The target was the archaeal 50S ribosomal protein L14e.

Target sequence: MARLYDVGRCCVILRGRRTGKKAVVVDIIDQNFVLITGPPEITGVKRRRMNIDHLLPLNIKLNISKGASDEDVAKVIREQKLEDFFKEQVRIPREYL

Starting minibinder sequence: SRERRLRRFYRLVYILLAAVEKTITESAIDDLIEVIEGLYEQTFGRPSARVSAELRRFRRQLQRAAARSPEELQAAVRDYRNNEFPRFVASL

Structure prediction before any mutation:
């Protein structure tokens, strides 16, 4: 089974005020919920629990450990040269919401 | 309902392809296909032989385009998203 929402998975948020912003899975809580961070200094998304139904997985993974701090995640984003990618918000057409 | 699930699947893959088009590399093709397959499985369960064949065909298209150039790979993702993927979803 491919676990789409493994630690390090880059995602796009699909619901709420954060729609279109990118975040990274930093921990798995259960079959429905994961812990994500933008981190806030990169994407503006605070560390928080999120239902996986509200996350679009991308074909990008960060090399981070389970439970990585916001600082560590930001460092890896920069090392993998993804800072500009993470800062770019995805436009989601209204008909797709 | 099936219609709602089809609409969600279409929407998610469309957004995925649009989001990664400019940055996709040859080494990322297999992960892209695995993510699409995972989104299908999340929505409908195990892919049929027909769905599996479509995913293999798309992977081959991308591999051939990447062999030509990074620009051809990006165009192939865009062309699939706009022209072929809607037809595939409509056939489900």
């Amino acid at each position: 089974m491919a676990r789409l929402y493994d630690v390090g998975r880059c995602c796009v948020i699909l619901r709420g005020r954060r729609t279109g912003k990118k975040a990274v899975v930093v921990d798995i809580i259960d079959q429905n919920f994961v812990l994500i961070t933008g981190p806030p200094e990169i994407t503006g998304v605070k560390r928080r629990r999120m239902n996986i139904d509200h996350l679009l997985p991308l074909n990008i993974k960060l090399n981070i450990s389970k439970g990585a701090s916001d600082e560590d995640v930001a460092k890896v984003i920069r090392e993998q040269k993804l800072e500009d990618f993470f800062k770019e918000q995805v436009r989601i057409p209204r008909e797709y919401l | 309902s099936r219609e709602r699930r089809l609409r969600r699947f279409y929407r998610l893959v469309y957004i995925l392809l649009a989001a990664v088009e400019k940055t996709i590399t040859e080494s990322a093709i297999d992960d892209l296909i695995e993510v699409i397959e995972g989104l299908y499985e999340q929505t409908f369960g195990r892919p049929s032989a027909r769905v599996s064949a479509e995913l293999r065909r798309f992977r081959r298209q991308l591999q051939r385009a990447a062999a030509r150039s990074p620009e051809e790979l990006q165009a192939a993702v865009r062309d699939y998203r706009n022209n072929e993927f809607p037809r595939f979803v409509a056939s489900l």

All structures and binding outcomes described here were computed by a predictive model, and none was measured.

## Mutant 1: Y14F

The starting design served as the first template, and the first change was Y to F at position 14, in the binder's first helix, where the tyrosine lay against target Y96. Predicted affinity was essentially unchanged, so the template was kept. Phenylalanine met Y96 as well, which suggested that the hydroxyl added little to this contact.

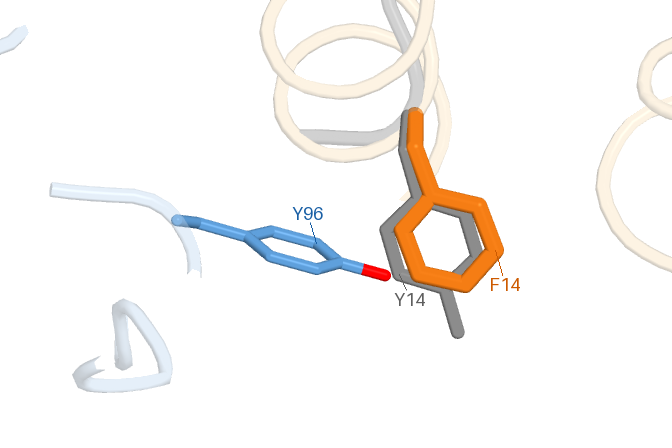
Y to F at binder position 14 beside target Y96, with the old side chain in gray, the new one in orange and the target in blue. Each close-up shows one of several predicted models, with close polar atoms joined by dashes; the text counts only contacts that most of the models share.

## Mutant 2: L39I

In the binder's second helix, L to I at position 39 altered a side chain resting on target P57. The change was expected to reduce affinity and was dropped. Isoleucine still reached P57, but binder V20 and D31 both lost contact with target N59, and D31 lost its salt bridge to target R9. Branching closer to the backbone may have nudged the helix enough to loosen those contacts.

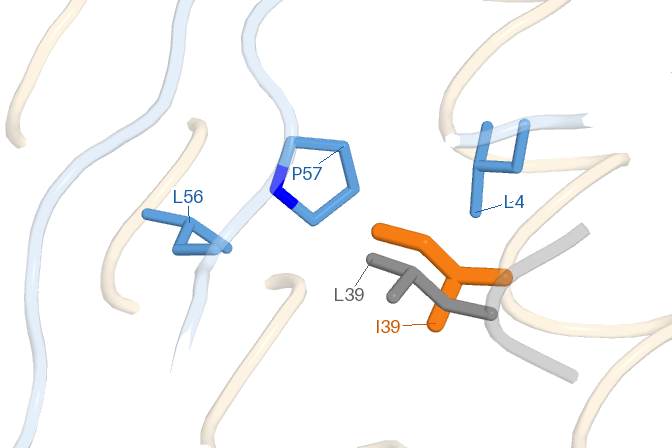
L to I at binder position 39, with target L4, L56 and P57.

## Mutant 3: L39F

The same leucine on target P57 was next made aromatic, L to F at position 39. A large reduction in affinity was predicted, and leucine stayed. The binder could not be placed reliably on the target, so there were no new contacts to interpret. Taken with the isoleucine result, this suggested that the site needed leucine's shape as well as its hydrophobicity.

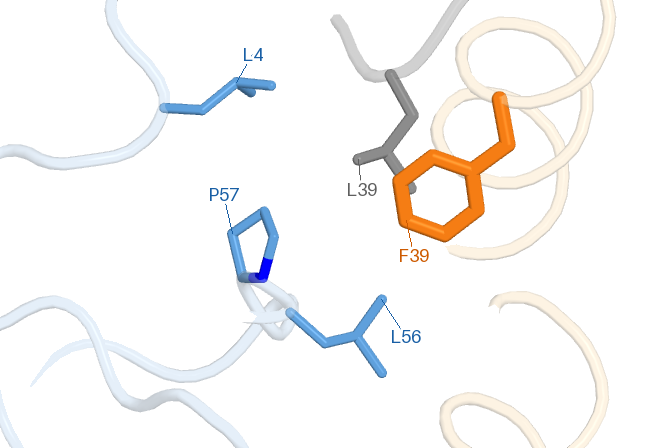
L to F at binder position 39, with target L4, L56 and P57.

## Mutant 4: A28R

A to R at position 28 lengthened a second-helix residue whose backbone formed a hydrogen bond with target N59. This mutant was expected to enhance affinity and became the template. Arginine preserved the backbone bond and also lay against target I60. No new salt bridge appeared, so the benefit probably came from the long aliphatic part of the side chain covering a hydrophobic residue that alanine had not reached.

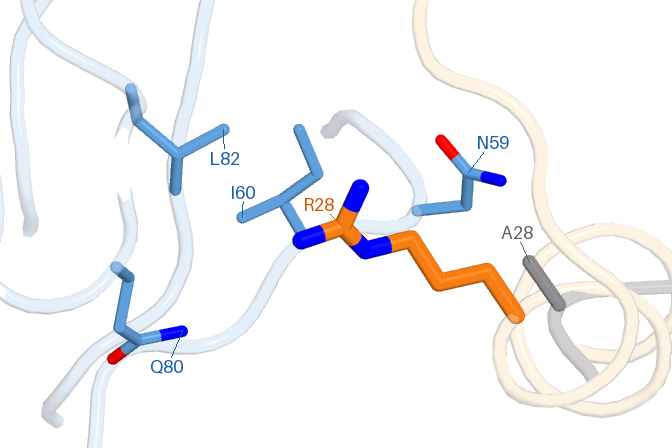
A to R at binder position 28, with target N59, I60, Q80 and L82.

## Mutant 5: I15L

I to L at position 15 reshaped a first-helix side chain that sat among target L56, I92 and Y96. Modelled affinity stayed about level, and isoleucine was retained. Leucine held I92 and Y96 but let go of L56.

Elsewhere, binder A19 gained a contact with target V90, and binder L39 gained one with target L4. Against that, binder L16 parted from target L56, binder V20 parted from target L58, and the salt bridge from binder D31 to target R9 broke. The gains and losses may have roughly cancelled.

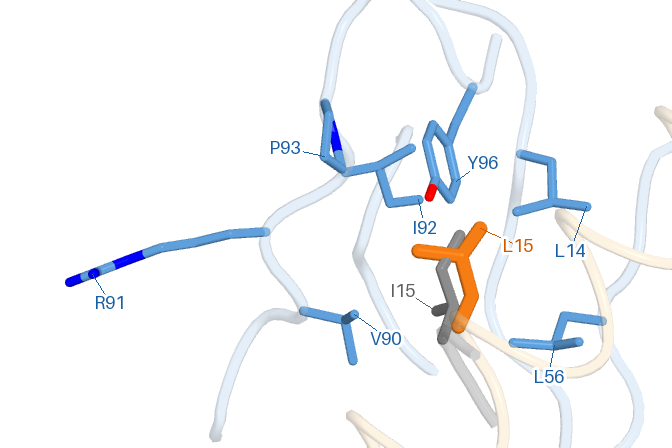
I to L at binder position 15, with nearby target residues including L56, V90, I92 and Y96.

## Mutant 6: T23Q

In the loop between the binder's first two helices, T to Q at position 23 replaced a threonine that touched target F85. No appreciable effect on affinity was expected, and the template stood. Glutamine made the same contact, so a longer polar side chain seemed to offer the aromatic ring nothing extra.

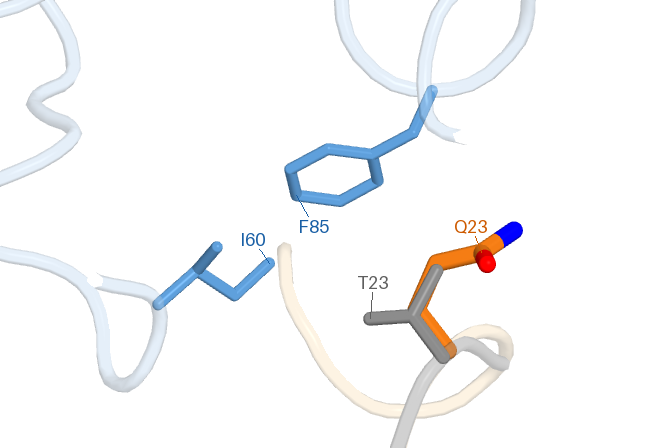
T to Q at binder position 23, with target I60 and F85.

## Mutant 7: T23V

T to V at position 23 exchanged the hydroxyl of that threonine, next to target F85, for a methyl group. The change was expected to enhance affinity, and V23 joined R28 in the template. Valine also rested on F85 and picked up no new partner. Since it was close to threonine in shape, and polar glutamine had made no difference, the likely advantage was a fully nonpolar surface against the ring, with no hydroxyl to strip of water.

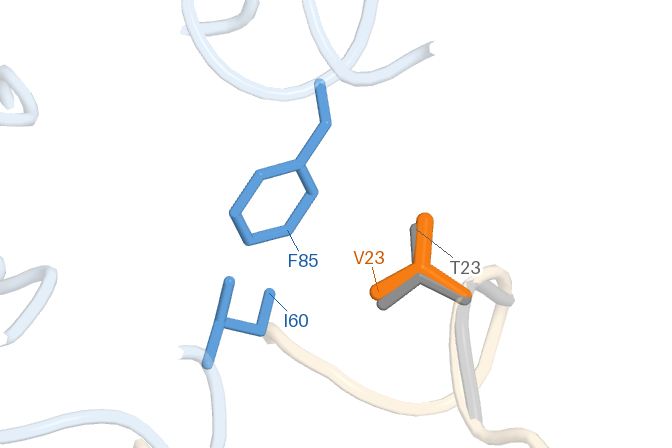
T to V at binder position 23, with target I60 and F85.

## Mutant 8: E26P

E to P at position 26 fell near the start of the binder's second helix, where glutamate had no lasting contact with the target. Affinity was predicted to remain much the same, and the change was not adopted. Proline made no stable contact either. It was probably tolerated because the first turn of a helix does not need the backbone amide hydrogen that proline lacks.

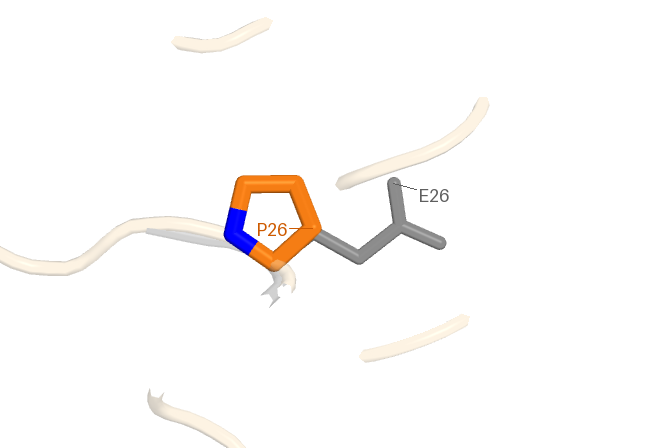
E to P at binder position 26, with no target residue near enough to show.

## Mutant 9: D31E

D to E at position 31 extended the second-helix acid that formed a salt bridge with target R9 and leaned on target N59. This left expected affinity about where it was, so aspartate remained. Glutamate kept both interactions, suggesting that the site could accommodate the same charge on a side chain one carbon longer.

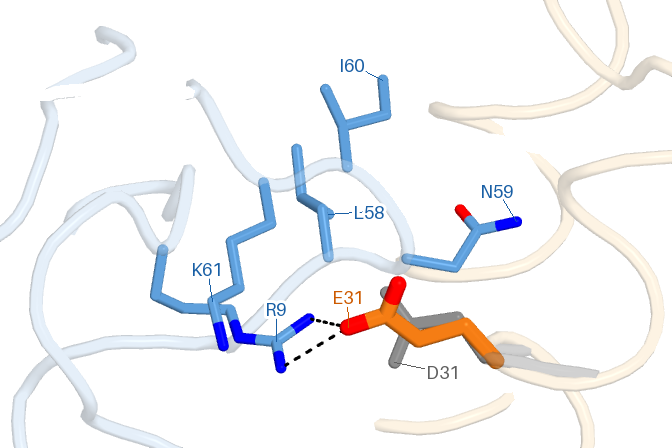
D to E at binder position 31, with target R9, L58, N59, I60 and K61.

## Mutant 10: L32R

L to R at position 32 put a charge where a second-helix leucine had rested against target N59. The mutant was expected to reduce affinity and was set aside. Arginine found no consistent partner, and the binder moved on the target.

Binder R8 traded its hydrogen bond with the backbone of target D53 for a salt bridge to that residue and hydrogen bonds to target Y5 and the backbone of target I52. Meanwhile, binder I15 lost target L56, and binder L16 lost target L58. The new polar contacts apparently did not make up for the lost packing.

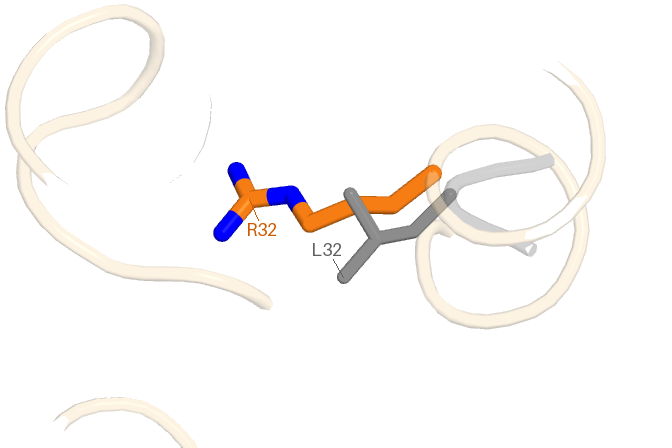
L to R at binder position 32, with the old binder superimposed on the new pose and no target residue near enough to show.

## Mutant 11: L92Q

At the binder's C terminus, L to Q at position 92 replaced a leucine with no persistent target contact. The prediction was for similar affinity, and the template was left alone. Glutamine did not engage the target either, so polarity at this end of the chain seemed to matter little.

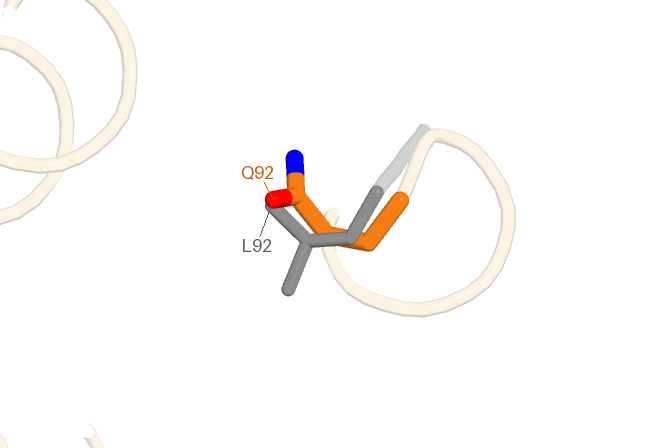
L to Q at binder position 92, with no target residue within drawing range.

## Mutant 12: E34S

E to S at position 34 shortened and neutralized a second-helix residue that only grazed target L4. Computed affinity hardly moved, and glutamate was kept. Serine had no regular contact with the target, which implied that neither the charge nor the glancing touch had contributed much.

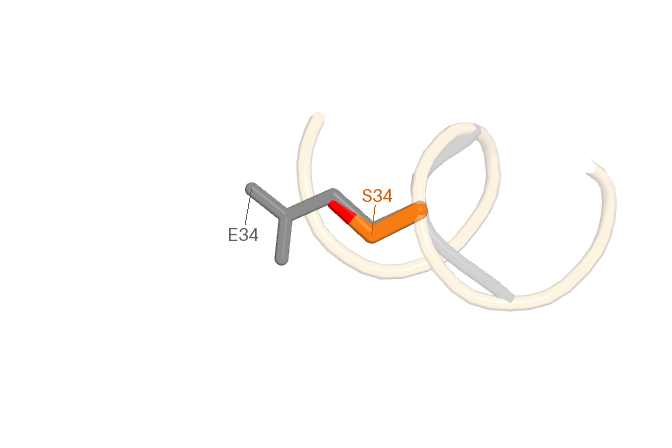
E to S at binder position 34, with no target residue close enough to appear.

## Mutant 13: L12I

L to I at position 12 moved the branch point of a first-helix side chain lying on target L56. The change was expected to be roughly neutral for affinity and was not carried forward. Isoleucine only brushed target L14 and L56. The lighter contact came at no evident cost, so this position seemed more forgiving than binder position 39 had been of the same exchange.

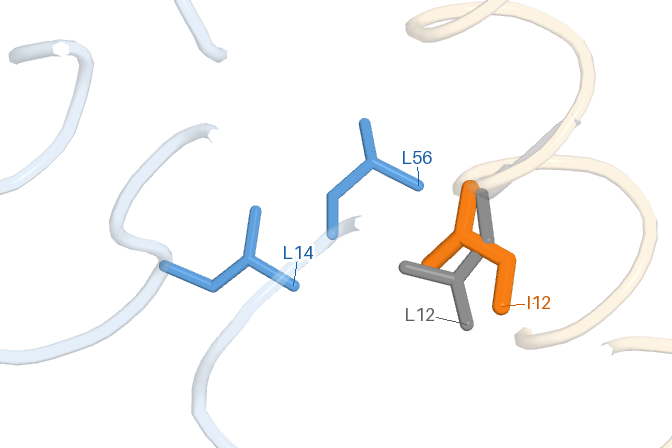
L to I at binder position 12, with target L14 and L56.

## Mutant 14: G38L

G to L at position 38 added a side chain where the binder's second helix passed close to target L4, scarcely touching it. This was expected to reduce affinity sharply, and glycine stayed. Leucine did pack against L4, but binder R8 lost its hydrogen bond to the backbone of target D53, and binder I15 lost target Y96. The added bulk probably kept the binder from seating fully, so that one local contact came at the expense of the first helix.

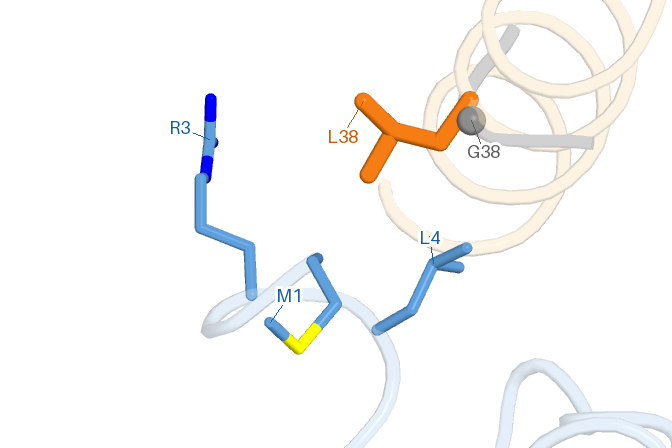
G to L at binder position 38, with target M1, R3 and L4.

## Mutant 15: R8A

R to A at position 8 cut back the first-helix arginine that donated a hydrogen bond to the backbone of target D53. Predicted affinity fell steeply, and the change was rejected. Alanine had no stable hold on the target, and binder I15 again lost target Y96. Arginine therefore seemed to anchor this end of the helix and help position the hydrophobic residues farther along it.

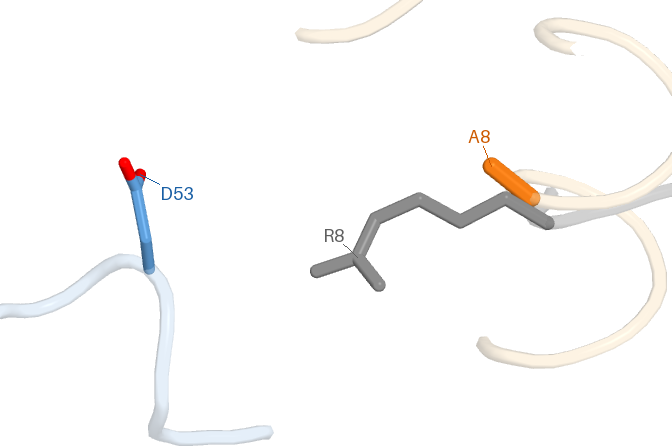
R to A at binder position 8, with target D53.

## Mutant 16: A19V

A to V at position 19 enlarged a first-helix residue in marginal contact with target L58, F85 and V90. Little difference in affinity was expected, so the template kept alanine. Valine settled against these residues more fully, but binder I15 lost target I92. Filling one space may simply have loosened the packing a helical turn away.

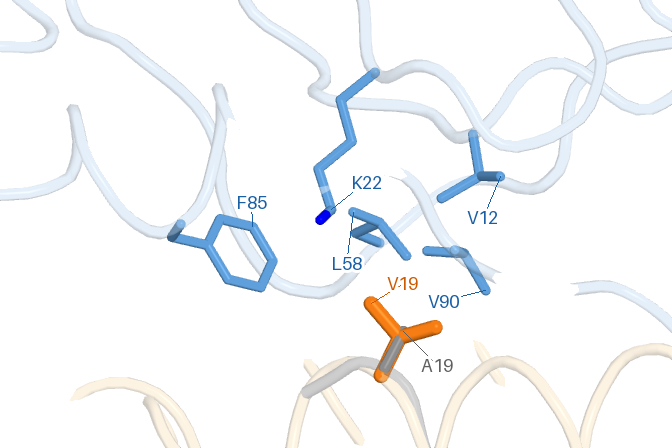
A to V at binder position 19, with target V12, K22, L58, F85 and V90.

## Mutant 17: Y14H

Y to H at position 14 put a smaller ring in place of the tyrosine, which in this template only skimmed target Y96. Modelled affinity was about the same, and tyrosine was retained. Histidine made fuller contact with Y96, but as with phenylalanine earlier, the choice of ring appeared to count for little.

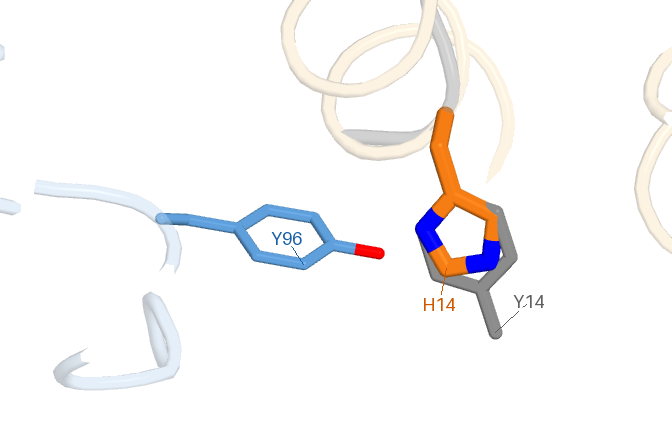
Y to H at binder position 14, with target Y96.

## What the predictions favored

The best design carried two changes, A to R at position 28 and T to V at position 23. Together they were expected to enhance affinity greatly over the starting design, and the interface was modelled with confidence.

Best design sequence: SRERRLRRFYRLVYILLAAVEKVITESRIDDLIEVIEGLYEQTFGRPSARVSAELRRFRRQLQRAAARSPEELQAAVRDYRNNEFPRFVASL

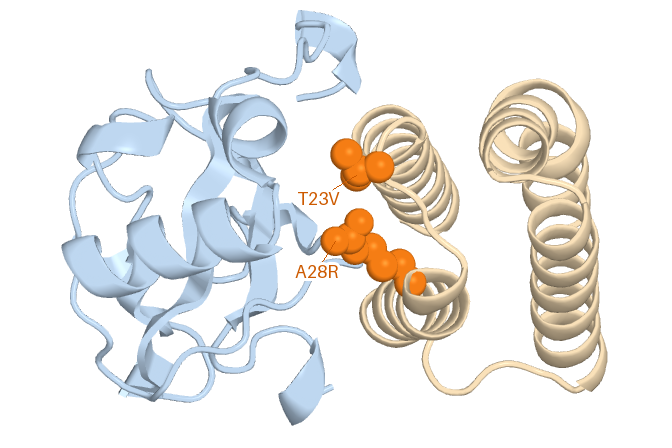
The whole final complex, with the target in pale blue, the binder in pale orange and the side chains that differ from the start as orange spheres.

The predictions favored a closely fitted, largely hydrophobic face with a few polar anchors. On the binder's first helix, L12, I15, L16 and V20 together covered target L56, L58, N59, I92 and Y96. Binder R11, which was never varied, lay on target Y96 and bonded to the backbone of target E95. Arginine was strongly preferred to alanine at binder position 8, where it reached the backbone of target D53.

In the binder's loop and second helix, the preferred residues were a small nonpolar valine at 23 against target F85, a long arginine at 28 against target I60, and leucines at 32 and 39 against target N59 and P57 respectively. Binder V35 lay between those leucines, on target L4 and P57, and either acid served at binder position 31 opposite target R9.

Binder positions 12, 14, 15, 19, 26, 34 and 92 tolerated the changes tried without predicted gain, and extra contact alone was a poor guide to improvement. The changes to avoid, by these predictions, were trimming the arginine at 8, placing a positive charge at 32, adding bulk at glycine 38, and putting a β-branched or aromatic side chain at 39.